# Designing a minibinder for a DDE-type integrase/transposase/recombinase

A tyrosine near the end of a helix stands out at this site, offering both an aromatic ring for packing and a hydroxyl for hydrogen bonding. It belongs to the target, a DDE-type integrase/transposase/recombinase from the Bacteroidota/Chlorobiota group.

Target sequence, possibly a single domain: MWATDITYIPMKNGFMYLMAIIDLYSRYVVHWSVSNSMEAEWCTKVFKEAVERQGAPKILNTDQGSQFTSEVFSKAVLAHSQLSMDGKGRATDNAFIERLWRTVKYEKVYLEPPTDGVHLYHILHSFFDEYNHKRRHNSIEDDRPKDRYFSCNPPRNNQVRAA

Starting binder, a 68-residue helical miniprotein: MEEEAKRQIKFLKEFVKMADKPRDLKGMLVFLFILYYRAKKEGASPKILKEFLETAELFIEKIERLSQ

Predicted starting complex, target first:
């Protein structure tokens, strides 16, 4: 089961949007992307890229944001997976991704606000690589997200991509 | 720099207008206070510091409205 959400990332002189897709079992960040806009086409592209790299989940969980209720996004998801949406104002099923947002912001963004989109991308690339491949989590028996994810989802063609 | 602080206050005011979730407003409010304390440490004018705090009140008022 995957969950996805979008958050605002504050920057030195503005903000950008960050979308991430997380595997709820392993806490592995399957894919992520940044954008200047929160458009349904962008969200759809991010999901399709994740499926291309990792295969489709059984279920994708979202909130009821307009980008996720759009026809272009929902059709793309339903072609591969079941789509589950949290009730209005409820985000408990997305608790892990909300904790991820706090971690990114407090560890990286608030300490050194990104100056531009390229700087933000490098910060996030480094963060998600460490998060997936080096960071251990009590909630998954002190494993790293990669260890649990790939024990259940063996890498395709011996290729593992950093998120 | 005072020009940097003015640009930051401008985007914070734009953000509070567009944001529709208390969690996003709360997160950006944390960032606002980080910018405020840095500006204060760097010797920003009382006018700039006051503008930061007035902007924070806009966030708090909107968070309260959205949380009813």
């Amino acid at each position: 089961m995957w969950a996805t959400d979008i958050t605002y990332i504050p920057m030195k002189n503005g903000f950008m949007y960050l979308m991430a897709i997380i595997d709820l079992y392993s806490r592995y960040v399957v894919h992520w992307s940044v954008s200047n806009s929160m458009e349904a086409e962008w969200c759809t592209k991010v999901f399709k890229e994740a499926v291309e790299r990792q295969g489709a989940p059984k279920i994708l969980n979202t909130d009821q944001g307009s980008q996720f209720t759009s026809e272009v996004f929902s059709k793309a998801v339903l072609a591969h997976s079941q789509l589950s949406m949290d009730g209005k104002g409820r985000a408990t099923d997305n608790a892990f991704i909300e904790r991820l947002w706090r971690t990114v912001k407090y560890e990286k963004v608030y300490l050194e606000p990104p100056t531009d989109g390229v700087h933000l991308y490098h910060i996030l690339h480094s963060f998600f690589d460490e998060y997936n491949h080096k960071r251990r989590h009590n909630s998954i028996e002190d494993d790293r997200p990669k260890d649990r994810y790939f024990s259940c989802n063996p890498p395709r063609n011996n290729q593992v991509r950093a998120a | 720099m005072e020009e940097e602080a003015k640009r930051q206050i401008k985007f914070l005011k734009e953000f509070v207008k567009m944001a529709d979730k208390p969690r996003d407003l709360k997160g950006m409010l944390v960032f606002l206070f980080i910018l405020y304390y840095r500006a204060k440490k760097e010797g920003a004018s009382p006018k700039i510091l006051k503008e930061f705090l007035e902007t924070a009140e806009l966030f708090i008022e909107k968070i309260e409205r959205l949380s009813q």

All structures and binding effects here are computed, not measured. Each mutant is made from the working design, the best so far, and compared with it.

Initially, binder helix 1 lies along the target stretch from Tyr8 to Phe15, and helix 2 covers target Pro10, Tyr110 and Pro113. Near the turn between these helices, binder Lys21 and Arg23 meet an acidic patch formed by target Asp5, Asp63 and Glu98.

## D24S and F31Y

Do D24S and F31Y leave binding unchanged?

Result: No, predicted binding goes down. Binder Asp24 ordinarily rests against target Tyr8, and binder Phe31 against target Pro10, Tyr110 and Pro113. The mutant cannot be placed reliably. Serine may be too short, or the tyrosine hydroxyl may suit the nonpolar prolines poorly.

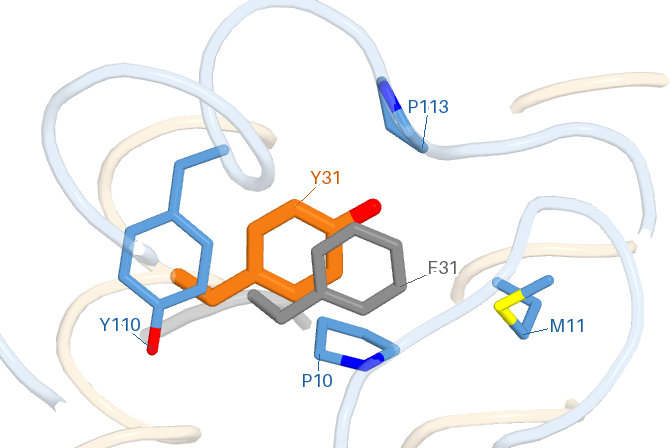
F31Y, with the old side chain gray, the new one orange, and target Pro10, Met11, Tyr110 and Pro113 blue. Here and below, any dashes link polar atoms that lie close in one sampled model; a bond that most other predictions lack is treated as absent in the text.

## F15S and F31Y

Do F15S and F31Y give better affinity than the working design has?

Result: No, predicted affinity is poorer. Serine removes the binder ring that lies against target Tyr8 and Phe15, and no dependable complex emerges. Lost hydrophobic packing is plausible, but F31Y could also be responsible.

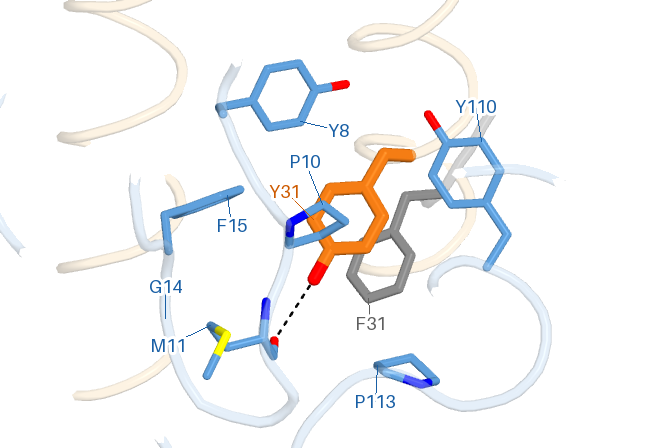
F31Y with target residues including Pro10, Tyr110 and Pro113.

## Q8V, F15I and R38L

Is the Q8V, F15I, R38L mutant a gain, a loss or neutral for binding?

Result: A predicted loss. Binder Gln8 hydrogen-bonds to the target backbone at Lys12, as binder Arg38 does at Tyr110 and Leu111. Valine and leucine side chains cannot do this, while isoleucine reshapes the contact with target Tyr8 and Phe15. The mutant's placement is uncertain, and the effects cannot be separated.

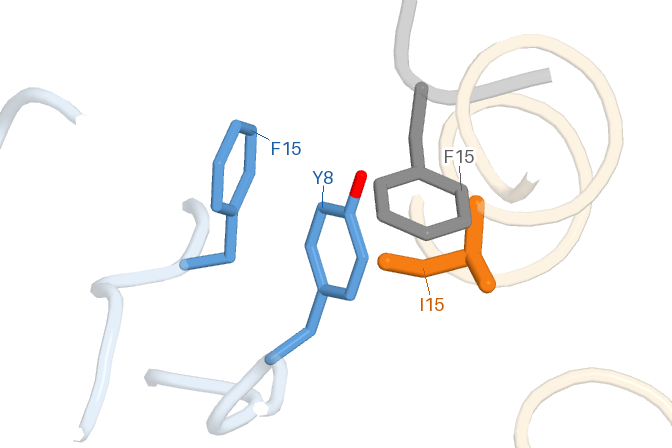
F15I beside target Tyr8 and Phe15.

## F11A and D24N

Does binding stay the same with F11A and D24N?

Result: No, modelled binding falls. Binder Phe11 covers target Asn13 and Gly14, which alanine probably cannot reach, and D24N removes a charge beside target Tyr8. With no trustworthy model of the complex, either explanation remains possible.

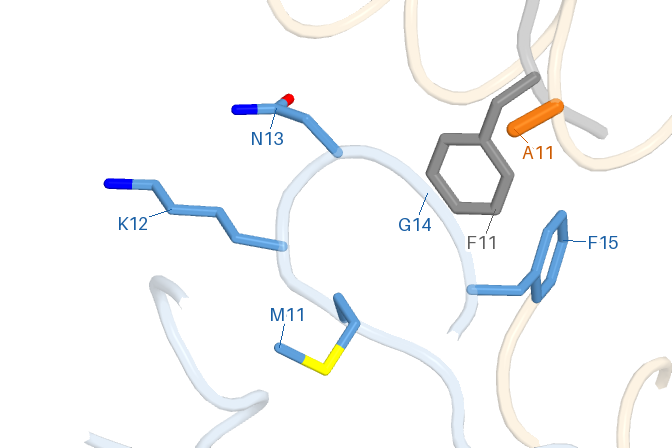
F11A beside the target stretch from Met11 to Phe15.

## K21N and V30W

Do K21N and V30W improve on the working design's affinity?

Result: No, computed affinity is poorer. Neutral asparagine cannot keep binder Lys21's salt bridge to target Asp63, and tryptophan may crowd target Tyr110 where binder Val30 fits. Both are inferences, since the mutant finds no clear position.

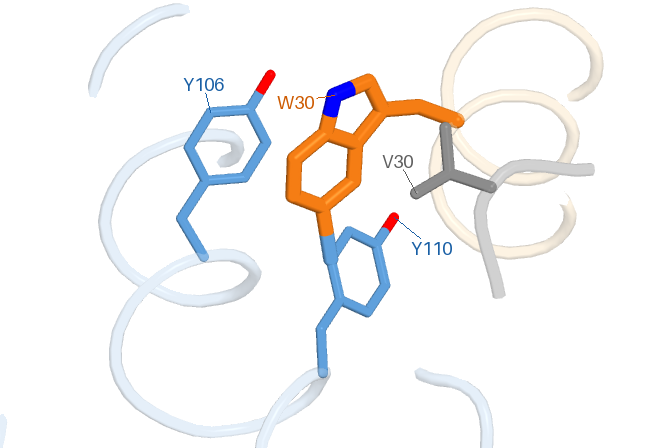
V30W beside target Tyr106 and Tyr110.

## F15W, R23E and F31L

Do F15W, R23E and F31L amount to a gain, a loss or no change?

Result: A loss in predicted binding. Binder Arg23 forms salt bridges with target Asp5 and Glu98, which would probably repel glutamate. The other replacements resize hydrophobic side chains facing target Tyr8 and Pro10 and may contribute. How this mutant would sit is unresolved.

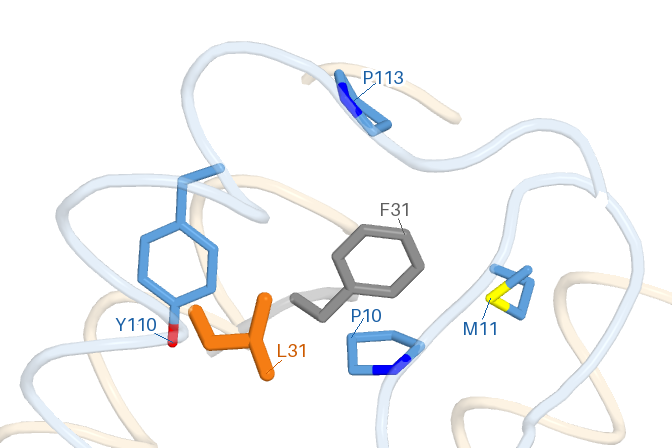
F31L with target Pro10, Met11, Tyr110 and Pro113.

## G27F

Does G27F leave binding unchanged?

Result: No, predicted binding goes up. Binder Gly27 offers only a backbone hydrogen bond to target Tyr110. Phenylalanine keeps that bond and lays its ring against target Trp101, Arg102 and Lys105. The benefit probably comes from burying the tryptophan's surface and the hydrocarbon stems of the basic residues.

Elsewhere, binder Val30 gains contact with target Tyr106, while binder Gln8 loses its bond to target Lys12. G27F enters the working design.

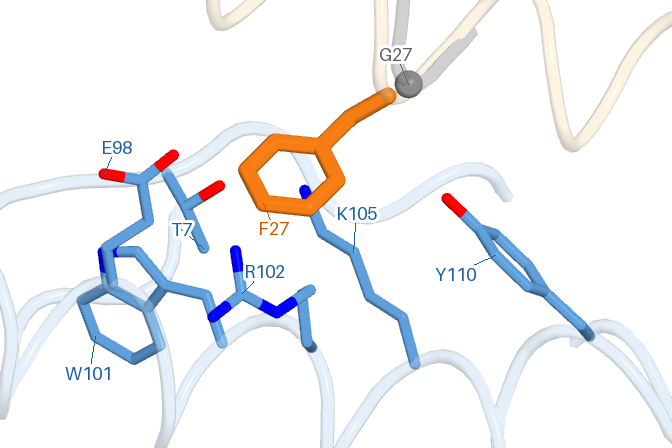
G27F with target residues including Trp101, Arg102, Lys105 and Tyr110.

## R23N, M28F and F31Y

Do R23N, M28F and F31Y give better affinity than the working design has?

Result: No, expected affinity is poorer. Binder Asn23 only grazes target Glu98, giving up arginine's salt bridge to target Asp5 and hydrogen bond to the Ile6 backbone. Binder Tyr31 loses target Pro113. Binder Phe28 reaches target Tyr8 as well as Pro10, but any benefit appears outweighed.

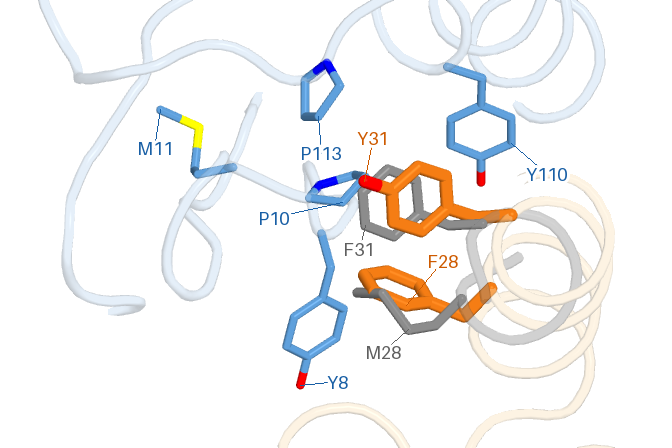
F31Y and M28F with target Tyr8, Pro10, Met11, Tyr110 and Pro113.

## R7A, R23K and R38I

Is the R7A, R23K, R38I mutant a gain, a loss or neutral?

Result: A computed loss. Binder Lys23 still pairs with target Asp5 but misses the Ile6 backbone and Glu98, so charge alone may not substitute for arginine. Binder positions 7 and 38 also give up glancing contacts, which clouds the cause. New packing between binder Phe31 and target Met11 apparently does not compensate.

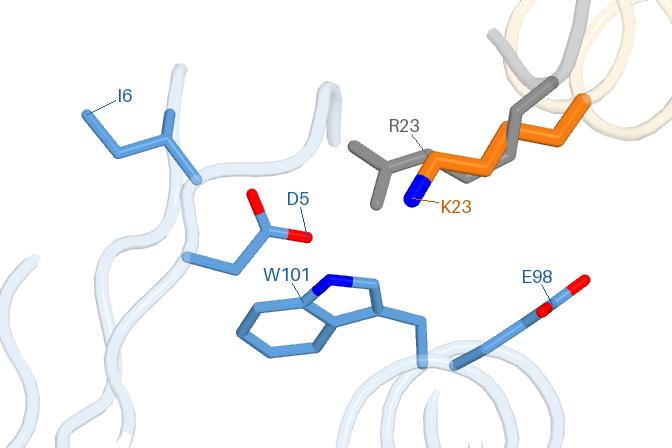
R23K with target Asp5, Ile6, Glu98 and Trp101.

## F11Y, F15I and K21R

Is binding unchanged by F11Y, F15I and K21R?

Result: No, modelled binding rises. Binder Tyr11 retains target Asn13 and Gly14, spreads onto Pro10, Met11 and Phe15, and hydrogen-bonds to the Met11 backbone. Binder Ile15 preserves the packing against target Tyr8 and Phe15. Binder Arg21, with its broad guanidinium group, keeps target Asp63, adds a salt bridge to Asp5 and takes over the Ile6 backbone bond from binder Arg23.

Target Tyr8 also trades contact with binder Met18 for Ala19 and Met28, and binder Arg7 settles against target Asn13. No replacement can be credited alone, and all three are carried forward.

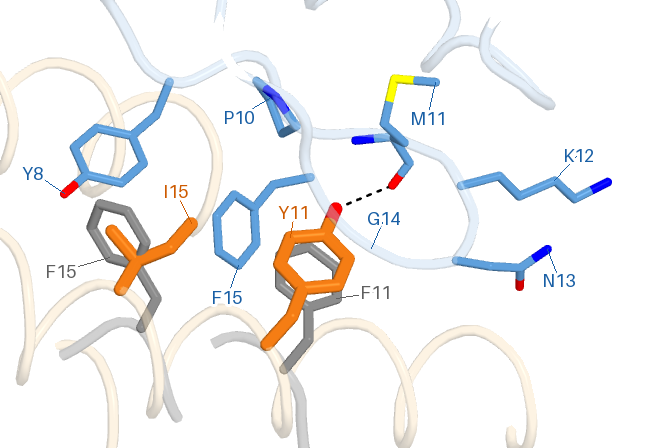
F11Y and F15I with target Tyr8 and Pro10 through Phe15.

## E4M, Y11R and F27Y

Do E4M, Y11R and F27Y raise affinity above the working design's?

Result: No, predicted affinity is far poorer. No convincing complex forms. Arginine may fit the target loop around Met11 less well than binder Tyr11, and a hydroxyl at binder position 27 may be awkward near target Trp101. E4M also removes a negative charge beside target Lys12.

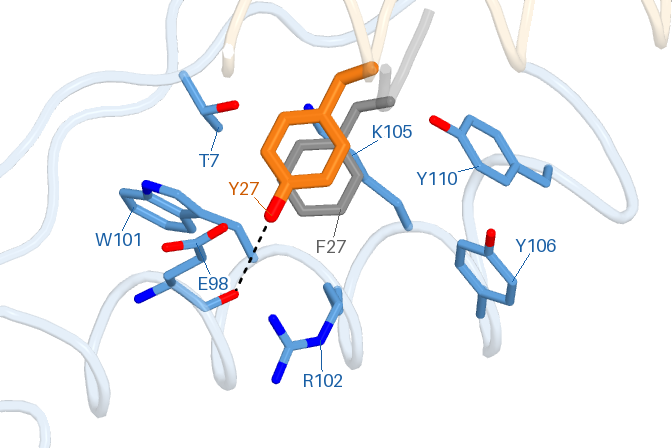
F27Y with target residues including Glu98, Trp101, Arg102 and Lys105.

## Y11F and D24S

Do Y11F and D24S count as a gain, a loss or neutral?

Result: A large predicted loss. Y11F removes the hydroxyl that probably bonds to the target Met11 backbone, and D24S shortens a side chain touching target Tyr8. The bound arrangement becomes uncertain. Earlier designs dock in the models with Phe11, so the missing hydroxyl may not be the whole explanation.

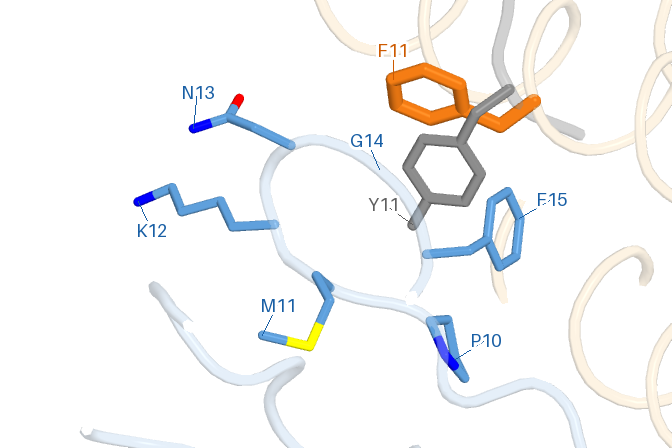
Y11F beside target Pro10 through Phe15.

## Q8N and F27G

Do Q8N and F27G leave binding as it is?

Result: No, computed binding drops sharply. Glycine removes the ring covering target Trp101, Arg102 and Lys105, and the mutant has no reliable placement. Binder Gln8 merely brushes target Met11 and Lys12, making F27G the likelier cause.

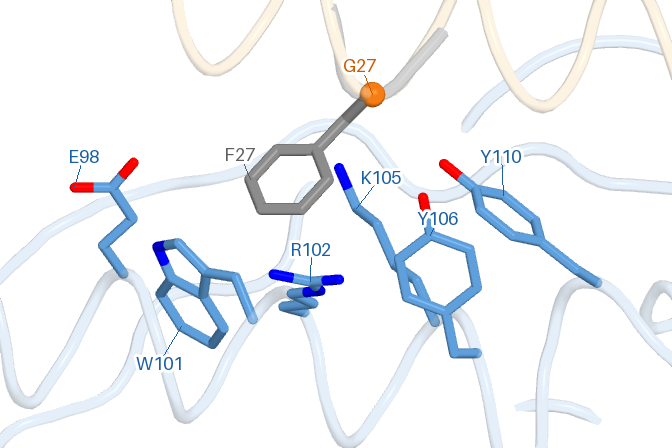
F27G with target residues including Trp101, Arg102 and Lys105.

## R23Y

Does R23Y give better affinity than the working design has?

Result: No, modelled affinity is much poorer. Binder Arg23 pairs with target Asp5 and Glu98, whereas tyrosine is uncharged and less flexible. Although the new contacts cannot be established, this lone replacement suggests that the acidic patch needs a long, positive partner here.

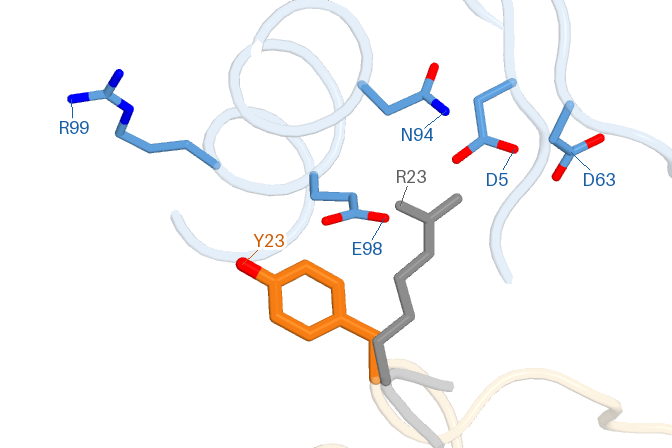
R23Y with target residues including Asp5, Asp63 and Glu98.

## M18Q and E57K

Is the M18Q, E57K mutant a gain, a loss or neutral?

Result: A predicted gain. Binder Met18 leans on target Phe15; glutamine instead lies against target Tyr8 and hydrogen-bonds to both Tyr8 and Tyr17. Binder Met28 also reaches target Tyr110. An amide meeting tyrosine hydroxyls is a plausible explanation. Binder position 57, on helix 3, makes no lasting target contact, though an indirect effect is possible. Both replacements join the working design.

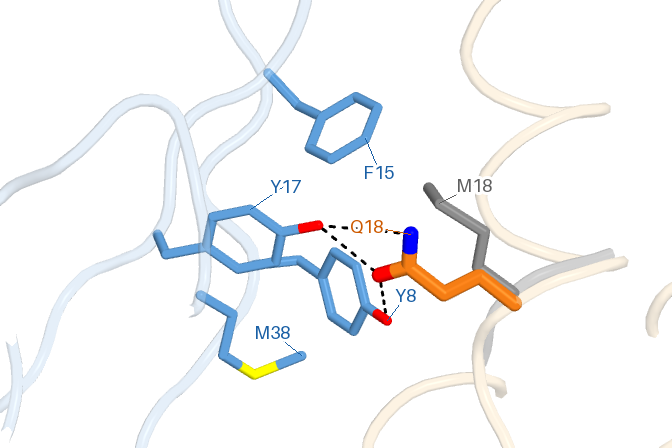
M18Q with target Tyr8, Phe15, Tyr17 and Met38.

## R21M

Does R21M leave binding unchanged?

Result: No, predicted binding falls steeply. Methionine is long but uncharged, and cannot reproduce binder Arg21's salt bridges to target Asp5 and Asp63 or its bond to the Ile6 backbone. That probably explains why the mutant cannot be docked with confidence.

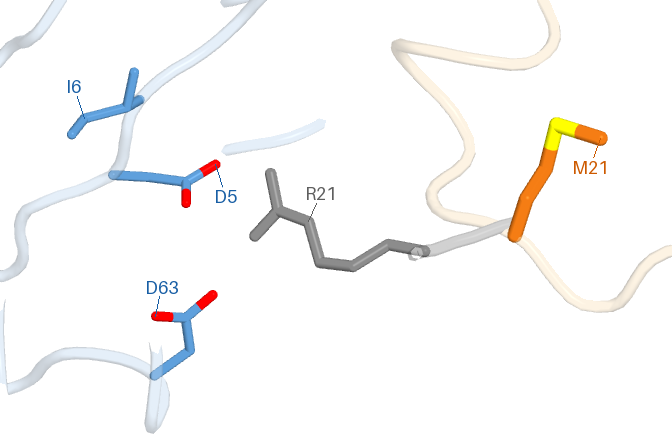
R21M laid onto the earlier design's pose, with target Asp5, Ile6 and Asp63.

## R7K and E51R

Do R7K and E51R improve on the working design's affinity?

Result: No, predicted affinity is about equal. Binder Lys7 still touches target Asn13 but lacks arginine's hydrogen bond, suggesting that this bond matters little. Binder position 51 has no stable target contact before or after. Neither replacement is kept.

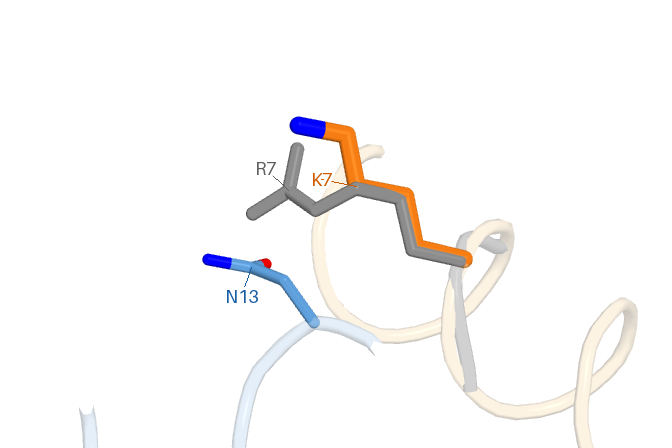
R7K beside target Asn13.

## What does this target want from a binder?

The best design carries F11Y, F15I, M18Q, K21R, G27F and E57K. It is predicted to bind far better than the start, with a confidently modelled interface.

Final sequence: MEEEAKRQIKYLKEIVKQADRPRDLKFMLVFLFILYYRAKKEGASPKILKEFLETAKLFIEKIERLSQ

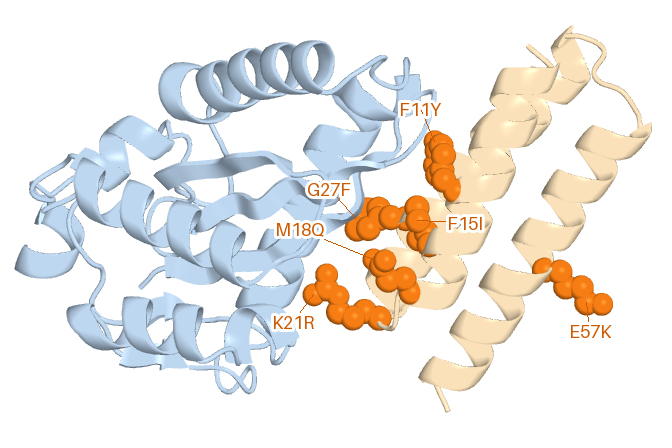
The final complex, with the target pale blue, the binder pale orange and side chains that differ from the start as orange spheres.

The predictions favor phenylalanine at binder position 27, against target Trp101, Arg102 and Lys105, and arginines at binder positions 21 and 23, facing the acidic patch. Single replacements support each of these choices.

Evidence from combined replacements favors binder Tyr11 along the target loop around Met11, and binder Gln18 bonding to target Tyr8 and Tyr17. Hydrophobic binder residues Ile15, Met28, Val30, Phe31 and Ile34 cover the surface around target Tyr8, Pro10 and Tyr110, and position 15 need not be aromatic.

Above all, the predictions argue against removing the positive charge at binder position 21 or 23, or the ring at 27. Replacing binder Asp24, Phe31 or Arg38 also looks risky, although those positions change only alongside others.